Biochemist: Which surface does this 92-residue minibinder cover? Its target is a polymerase nucleotidyl transferase domain-containing protein from Alphaproteobacteria.

The target sequence: MAETATSDLLEKVLDTLRRSQSDLRREGIVHAAVFGSVARRQERPDSDIDLLVDVDQQASTIDLLDIIRLERLLSRELGRPVELTVRDRLKPAFRAGVEREAVRAY

The starting binder: MPPLSKAALKQILRDAGAEISELIKTYGPGDREFTRDLKRKLSDLLDDLEDIDPDDPDSVDDFFDRLKDIIDENFPDDAPRVYQRLKAALAA

Predicted complex (target, then binder):
């Protein structure tokens, strides 16, 4: 059996999100999942990592610059560009497609 | 007439980010490409702000022009209101 790391990007991303869960929840990110090419295991070497997040708007004042800061932090951690997408800001039709493929970290 | 500090300019950008976030909740198109492009433009401005000379009035004017352009391009119907609120916050 071949045990290679070449298909581990999804697991690496999920593990990173789970390890960061306490910090991310303090920022107001109450759920995090991977979607897009990484979730489908179809990523190219230069593909971005697409994350779907839920934000507790009642308990958090997270804004667009906070999102940018978190993207930069996670990108540095993962060595690839990370894009955070807030679930509630997606059009319903696109959200449904994303939700069908998403793989939850927490 | 002292120029704005770098910290004050960062706060203005943060206030703009909050205004833009409220507009996205209320009136935004709700697609990823719009939000991605807007984040990229704001991130570029934030990076340039880290190297700004706040004692150079032309650099400060460029910052405000670029911020205004980002708002005008992405929220043309709301841009005058957003700009006036940012000006009012600066004066306070």
């Amino acid at each position: 059996m071949a045990e290679t790391a070449t298909s581990d990007l999804l697991e690496k991303v999920l593990d990173t999100l789970r390890r960061s869960q306490s910090d991310l929840r303090r920022e107001g990110i109450v759920h995090a999942a991977v979607f897009g090419s990484v979730a489908r295991r179809q990523e190219r070497p230069d593909s971005d990592i697409d994350l779907l997040v839920d934000v507790d708007q009642q308990a958090s004042t997270i804004d667009l610059l906070d999102i940018i800061r978190l993207e930069r932090l996670l990108s540095r951690e993962l060595g690839r560009p990370v894009e955070l997408t807030v679930r509630d800001r997606l059009k319903p039709a696109f959200r449904a497609g994303v939700e069908r493929e998403a793989v939850r970290a927490y | 007439m002292p120029p704005l500090s770098k910290a004050a300019l960062k706060q203005i950008l943060r206030d703009a980010g909050a205004e833009i976030s409220e507009l996205i909740k209320t009136y935004g198109p709700g697609d990823r490409e719009f939000t991605r492009d807007l984040k990229r433009k704001l991130s570029d401005l934030l990076d340039d702000l880290e190297d700004i000379d706040p004692d150079d009035p032309d650099s400060v004017d460029d910052f405000f022009d670029r911020l205004k352009d980002i708002i005008d391009e992405n929220f043309p119907d709301d841009a005058p209101r957003v700009y006036q609120r940012l000006k009012a916050a600066l004066a306070a």

Structural biologist: Two binder helices lie across the target's helix bearing Leu64, Leu65 and Ile68, and reach the acidic Asp50 and Glu83 on its strands. The structures and binding outcomes here are all computed estimates, with no measurement behind them.

Biochemist: Let's compare each mutant with the best design so far, the reference. What's the binding outcome of threonine in place of Ser21, aspartate in place of Pro29 and tyrosine in place of Arg32?

Structural biologist: A large predicted improvement, making this the reference. Arg32 forms salt bridges with target Asp50 and Glu83; tyrosine instead hydrogen-bonds to Asp50 and rests against Glu83 and Phe94. Glu83 also switches its pairing from binder Arg36 to Lys39. Thr21 keeps serine's hydrogen bond to the target's Leu64 backbone, and position 29 stays peripheral. No single mutation can take the credit.

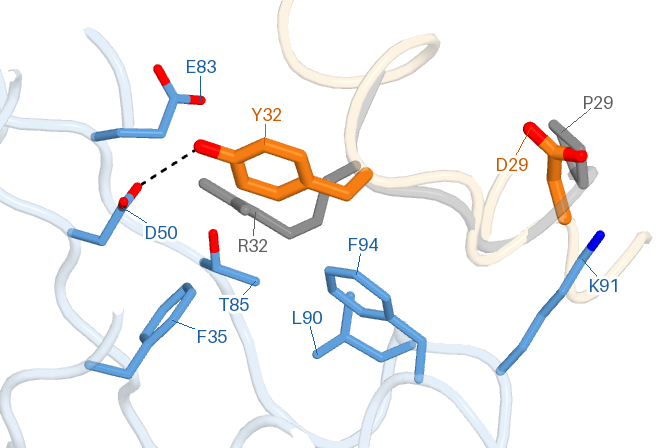
Tyrosine in place of Arg32 and aspartate in place of Pro29, with old side chains gray, new ones orange, and target residues including Asp50, Glu83 and Lys91 blue. Dashes in these pictures mark polar contacts in a single prediction; only those that persist from model to model count as bonds in the text.

Biochemist: Suppose we introduce lysine in place of Arg14. What happens to binding?

Structural biologist: Probably little change, so the reference stays. Arginine only grazes target Asp63, while lysine forms salt bridges with Asp63 and Asp66. The cost of stripping water from those charges may offset their attraction.

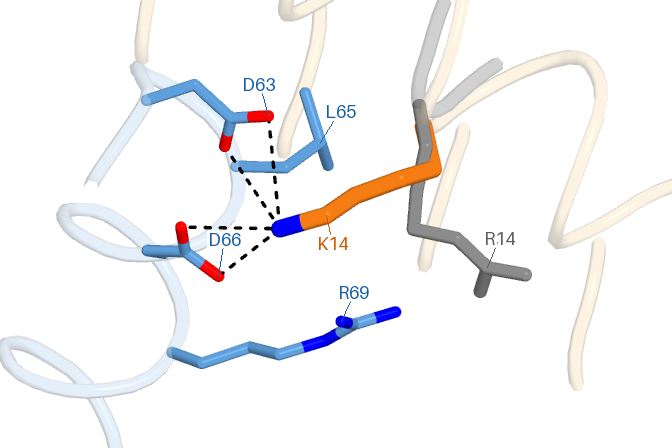
Lysine in place of Arg14, with target Asp63, Leu65 and Asp66.

Biochemist: If the reference acquires methionine in place of Gly28, which way does binding move?

Structural biologist: Sharply downward, most likely. This loop glycine brushes target Lys91, and methionine finds no lasting partner. Binder Ser43 loses its contact with target Ile68, though Leu46 gains one with target Arg72. Glycine may permit a loop shape that other residues resist.

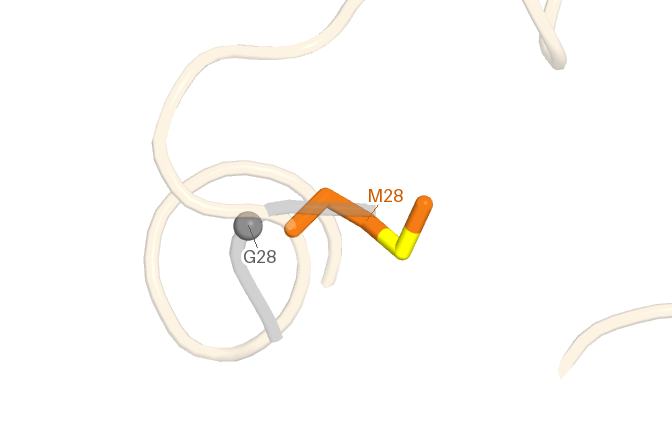
Methionine in place of Gly28, with the old binder overlaid on the new pose.

Biochemist: How would phenylalanine in place of both Gly17 and Gly30, with glutamine in place of Asp47, change engagement?

Structural biologist: It greatly weakens predicted engagement, leaving no reliable model of the complex. Both glycines lie close to the target, where rings might not fit, and glutamine lacks the charge that pairs Asp47 with target Arg72. Any of these could contribute.

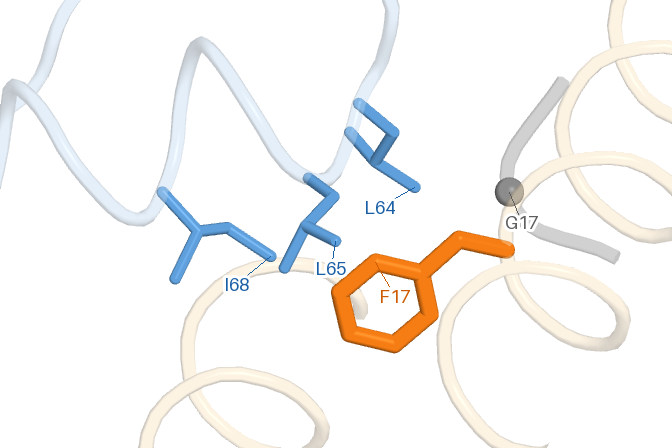
Phenylalanine in place of Gly17, with target Leu64, Leu65 and Ile68.

Biochemist: What's the outcome of isoleucine in place of Lys25?

Structural biologist: A predicted improvement, and it becomes the reference. Lysine, on the binder's first helix, puts a positive charge beside target Arg89. Isoleucine packs against that arginine instead, so relief from repulsion plus a nonpolar contact plausibly explains the gain.

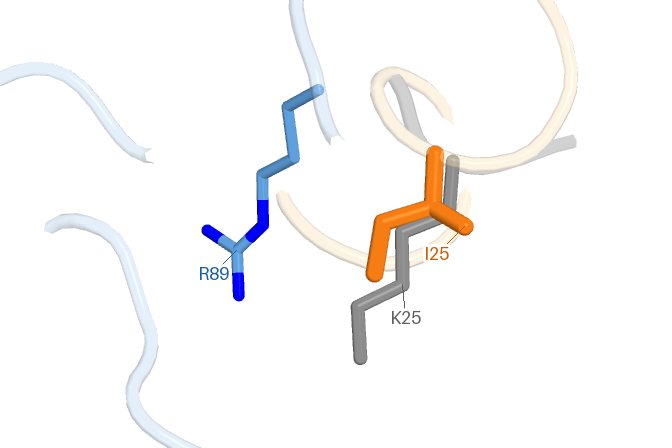
Isoleucine in place of Lys25, beside target Arg89.

Biochemist: Suppose we put lysine in place of Ala18, proline in place of Asp29 and asparagine in place of Asp31?

Structural biologist: Binding would probably weaken a great deal. Lys18 makes closer contact with target Asp63, but the binder's loop trades Asp29's salt bridge to target Lys91 for a proline contact with Leu90. Asn31 has no consistent partner, and binder Tyr32 loses target Asp50 and Glu83. The loop's negative charge may help position this region.

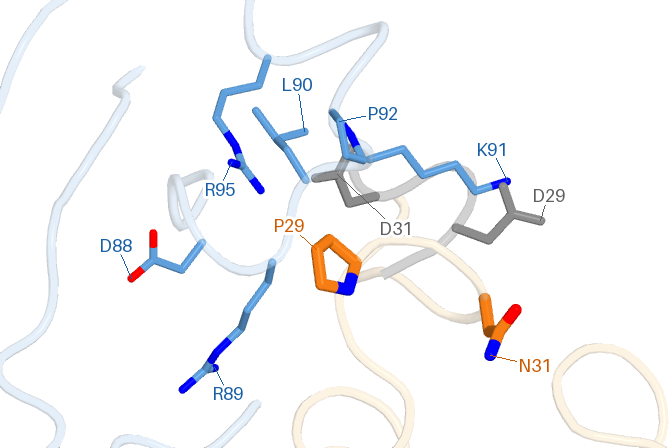
Proline in place of Asp29 and asparagine in place of Asp31 near target Leu90 and Lys91, with the old binder overlaid on the new pose.

Biochemist: With alanine in place of Leu13 and valine in place of both Ile24 and Leu42, where does binding go?

Structural biologist: Far downward, most likely. Ala13 hardly reaches leucine's partner, target Leu65, and Val24 loses target Leu64, although Val42 keeps Leu64 and adds Ile68. Shortening three nonpolar side chains may loosen both the interface and the binder's own core.

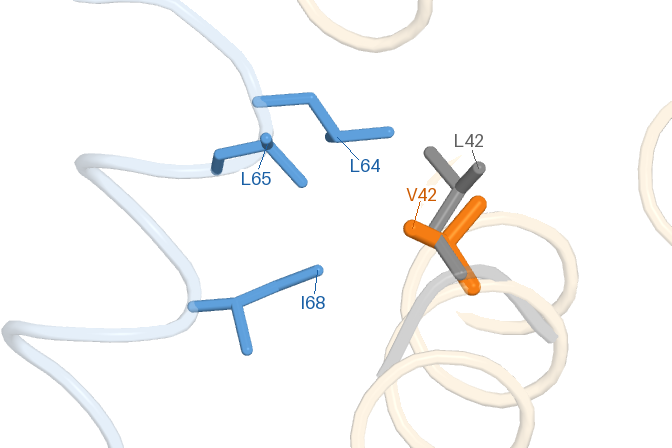
Valine in place of Leu42, with target Leu64, Leu65 and Ile68.

Biochemist: How would glutamate in place of Asp31, arginine in place of Tyr32 and threonine in place of Leu46 affect engagement?

Structural biologist: It is predicted to weaken severely, and the binder cannot be placed with confidence. The mutations remove the ring lying against target Glu83 and Phe94 and the leucine touching target Arg72, and lengthen a loop side chain near target Lys91. Their effects can't be separated.

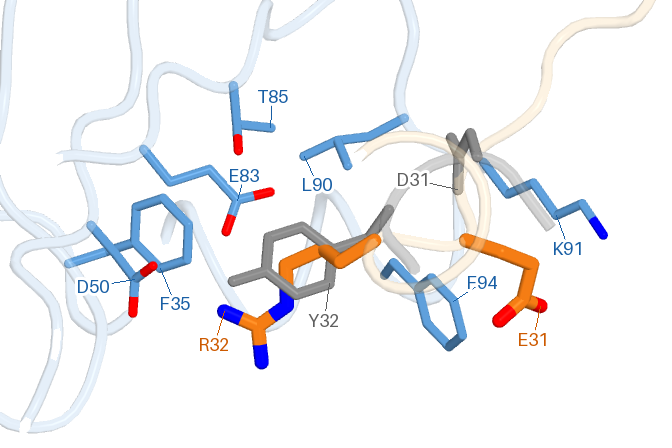
Arginine in place of Tyr32 and glutamate in place of Asp31, with target Asp50, Glu83, Lys91 and Phe94.

Biochemist: What comes of glutamate in place of Ile25, leucine in place of Thr35 and aspartate in place of Leu46?

Structural biologist: A large reduction in predicted binding. Glu25 and Asp46 form salt bridges with target Arg89 and Arg72, respectively, and Leu35 also reaches Arg89. However, binder Ile24 loses target Leu64, and Tyr32 loses target Phe94. The new charge pairs may not repay the lost nonpolar packing.

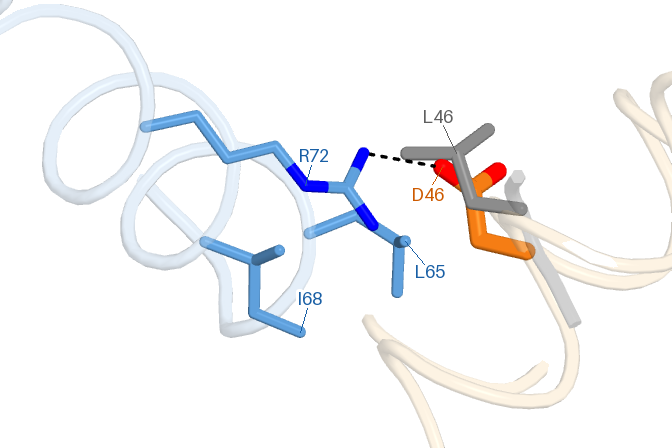
Aspartate in place of Leu46, with target Leu65, Ile68 and Arg72.

Biochemist: Suppose the binder has asparagine in place of Arg36. What happens?

Structural biologist: Binding would probably weaken markedly. Arginine, on the second helix, lies against target Glu83. Asparagine keeps that contact and adds a hydrogen bond, but binder Tyr32 gives up target Asp50 and Glu83 for Phe35. I infer that arginine helps seat the tyrosine.

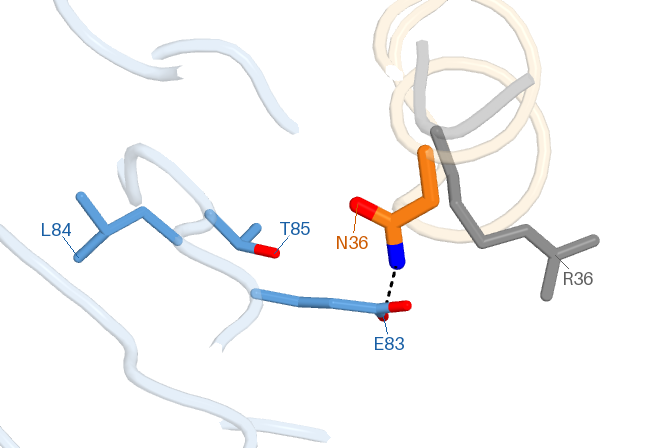
Asparagine in place of Arg36, with target Glu83, Leu84 and Thr85.

Biochemist: If the reference takes tyrosine in place of Thr21, which direction does binding move?

Structural biologist: Downward, most likely. The ring reaches target Asp63, Leu64, Ile67 and Arg89, but threonine's hydrogen bond to the Leu64 backbone disappears. Binder Ile24 and Leu38 also lose Leu64, suggesting that the bulky ring displaces its neighbors.

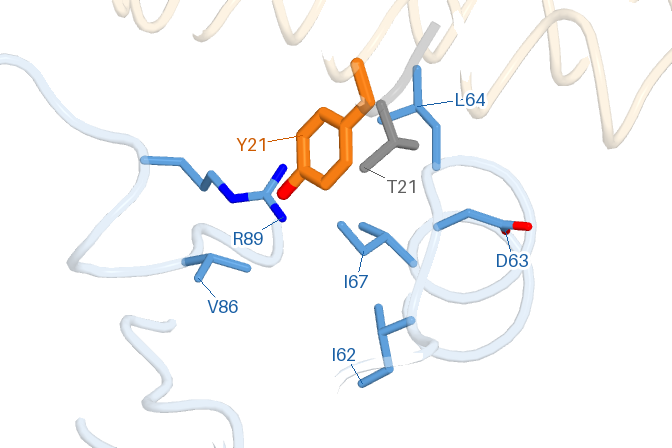
Tyrosine in place of Thr21, with target Asp63, Leu64, Ile67 and Arg89.

Biochemist: How would isoleucine in place of both Leu13 and Leu42, plus phenylalanine in place of Tyr32, change engagement?

Structural biologist: It weakens modelled engagement greatly. The isoleucines retain target Leu65 and Leu64, though binder Ile24 loses Leu64. Phenylalanine lacks the hydroxyl for bonding to target Asp50 and settles against Phe35, Thr85 and Leu90. That hydroxyl is a suspect, but so is the altered branching in the helices.

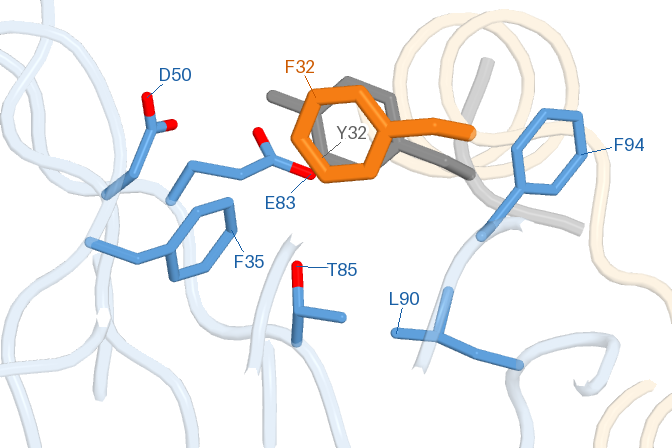
Phenylalanine in place of Tyr32, with target Phe35, Asp50, Thr85 and Leu90.

Biochemist: What's the outcome of serine in place of Thr21, glycine in place of Asp31 and lysine in place of Arg40?

Structural biologist: A steep predicted reduction, with no trustworthy arrangement of the partners. In the reference, Thr21 bonds to the target's Leu64 backbone, Asp31 skims Lys91 and Arg40 pairs with Asp48. Serine and lysine preserve similar chemistry, so those contacts don't readily explain the drop.

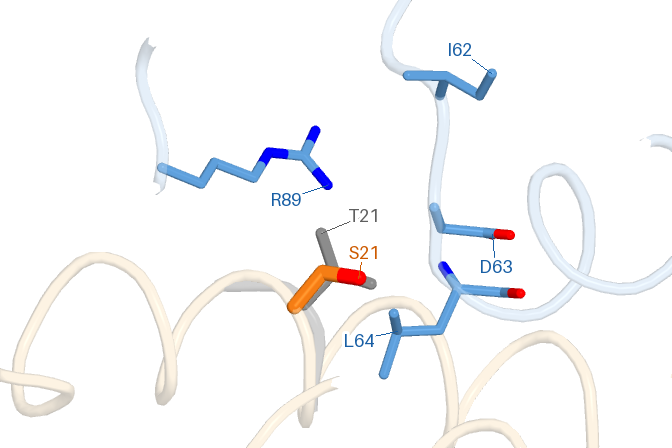
Serine in place of Thr21 near target Asp63 and Leu64, with the mutant overlaid on the reference pose.

Biochemist: Suppose we introduce glutamine in place of Ile25, aspartate in place of Gly28 and arginine in place of Lys39?

Structural biologist: Binding would probably be much weaker, and the new contacts are uncertain. Lys39 lies along target Leu64 and Ile68, pairs with Glu71 and Glu83, and hydrogen-bonds to the Leu84 backbone. Arginine's broader tip may not fit there, though losing the loop glycine or Ile25's contact with target Arg89 could also matter.

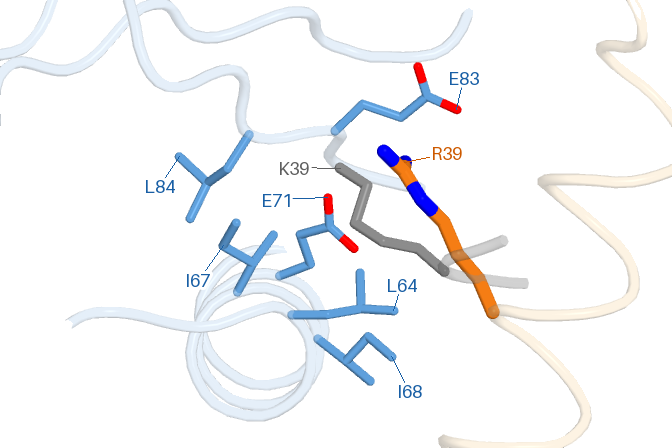
Arginine in place of Lys39, with target Leu64, Glu71, Glu83 and Leu84.

Biochemist: With valine in place of Ile25, where does binding move?

Structural biologist: Probably nowhere, and the reference keeps isoleucine. Valine also rests against target Arg89, suggesting that a smaller nonpolar side chain is enough.

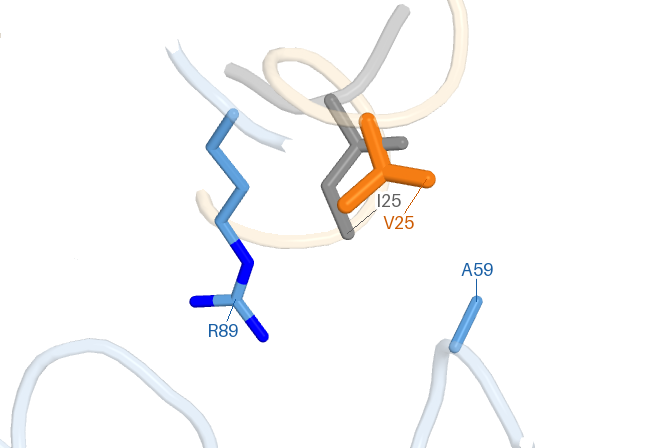
Valine in place of Ile25, with target Ala59 and Arg89.

Biochemist: How would lysine in place of Arg14, valine in place of Gly30 and glutamate in place of Asp31 change engagement?

Structural biologist: It greatly strengthens predicted engagement, and this mutant becomes the reference. All three old residues only graze the target. Now Lys14 pairs with target Asp63 and Asp66, Val30 makes backbone-to-backbone hydrogen bonds with target Arg89 and Lys91, and Glu31 leans on Lys91. Lys14 alone changes little in an earlier reference, which points toward the loop, but neither loop mutation is isolated.

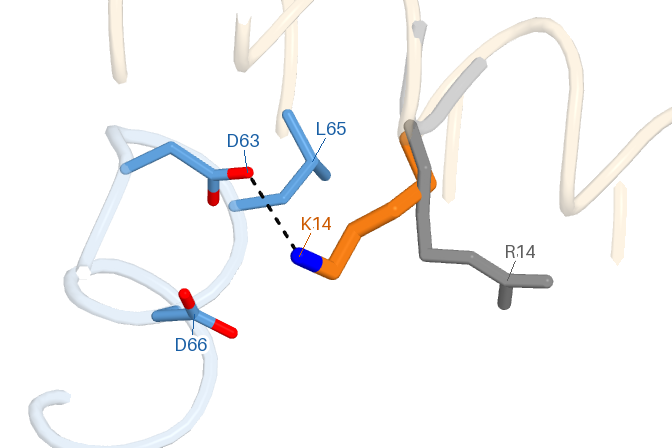
Lysine in place of Arg14, beside target Asp63, Leu65 and Asp66.

Biochemist: What's the binding outcome of histidine in place of Leu38?

Structural biologist: A large predicted reduction, with no dependable placement of the binder. Leucine, on the second helix, sits against target Leu64. A polar ring probably suits that greasy spot poorly.

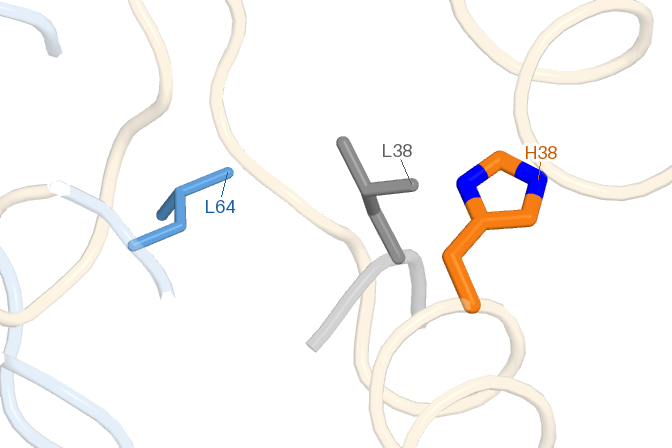
Histidine in place of Leu38 near target Leu64, with the mutant overlaid on the reference pose.

Biochemist: Suppose we put isoleucine in place of Leu13, methionine in place of Arg36 and glutamate in place of Lys39?

Structural biologist: Binding would probably fall steeply, and no credible complex emerges. Glutamate would put negative charge where lysine bridges target Glu71 and Glu83. Repulsion is plausible, although changing Leu13, against target Leu65, and Arg36, against Glu83, may contribute.

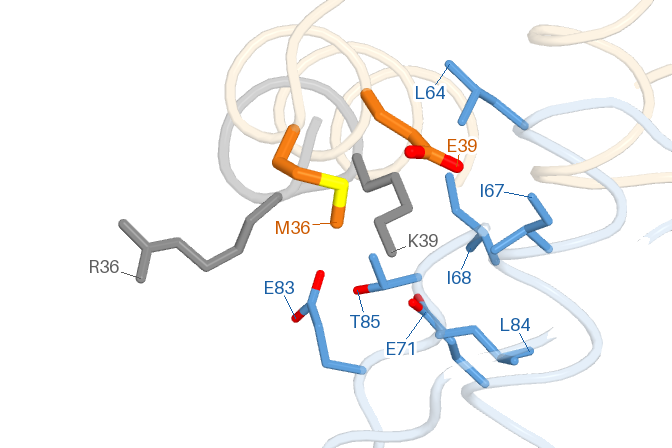
Glutamate in place of Lys39 and methionine in place of Arg36 near target Glu71 and Glu83, with the mutant overlaid on the reference pose.

Biochemist: Which design is best overall?

Structural biologist: The one carrying Lys14, Thr21, Ile25, Asp29, Val30, Glu31 and Tyr32. It is predicted to bind far better than the start, with a confidently modelled interface.

Its sequence: MPPLSKAALKQILKDAGAEITELIITYGDVEYEFTRDLKRKLSDLLDDLEDIDPDDPDSVDDFFDRLKDIIDENFPDDAPRVYQRLKAALAA

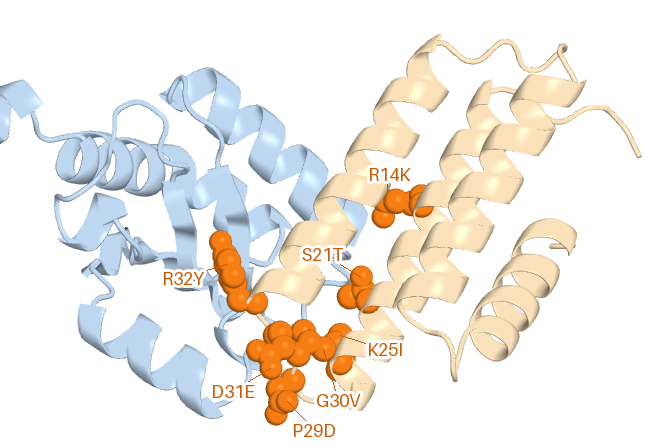
The whole final complex, with the target pale blue, the binder pale orange and side chains that differ from the start as orange spheres.

Biochemist: So what does this target want from a binder?

Structural biologist: The predictions favor nonpolar cover for target Leu64 and Leu65, supplied by binder Leu13, Leu38 and Leu42, with a small hydroxyl-bearing residue at 21 reaching the target's backbone. Beside target Arg89, they favor isoleucine or valine at 25. For the target's acidic Asp50, Glu71 and Glu83, they favor binder Tyr32, Arg36 and Lys39. The preferred binder loop keeps Gly28 and sets acidic residues around Val30, whose backbone bonds to the target's, although that preference rests largely on combined mutations.

They argue against methionine at 28, a bulky ring at 21, positive charge at 25, asparagine at 36 and a polar ring at 38, and less directly against trimming the nonpolar side chains or replacing Lys39. Extra salt bridges alone don't assure better predicted binding, especially when existing packing is lost.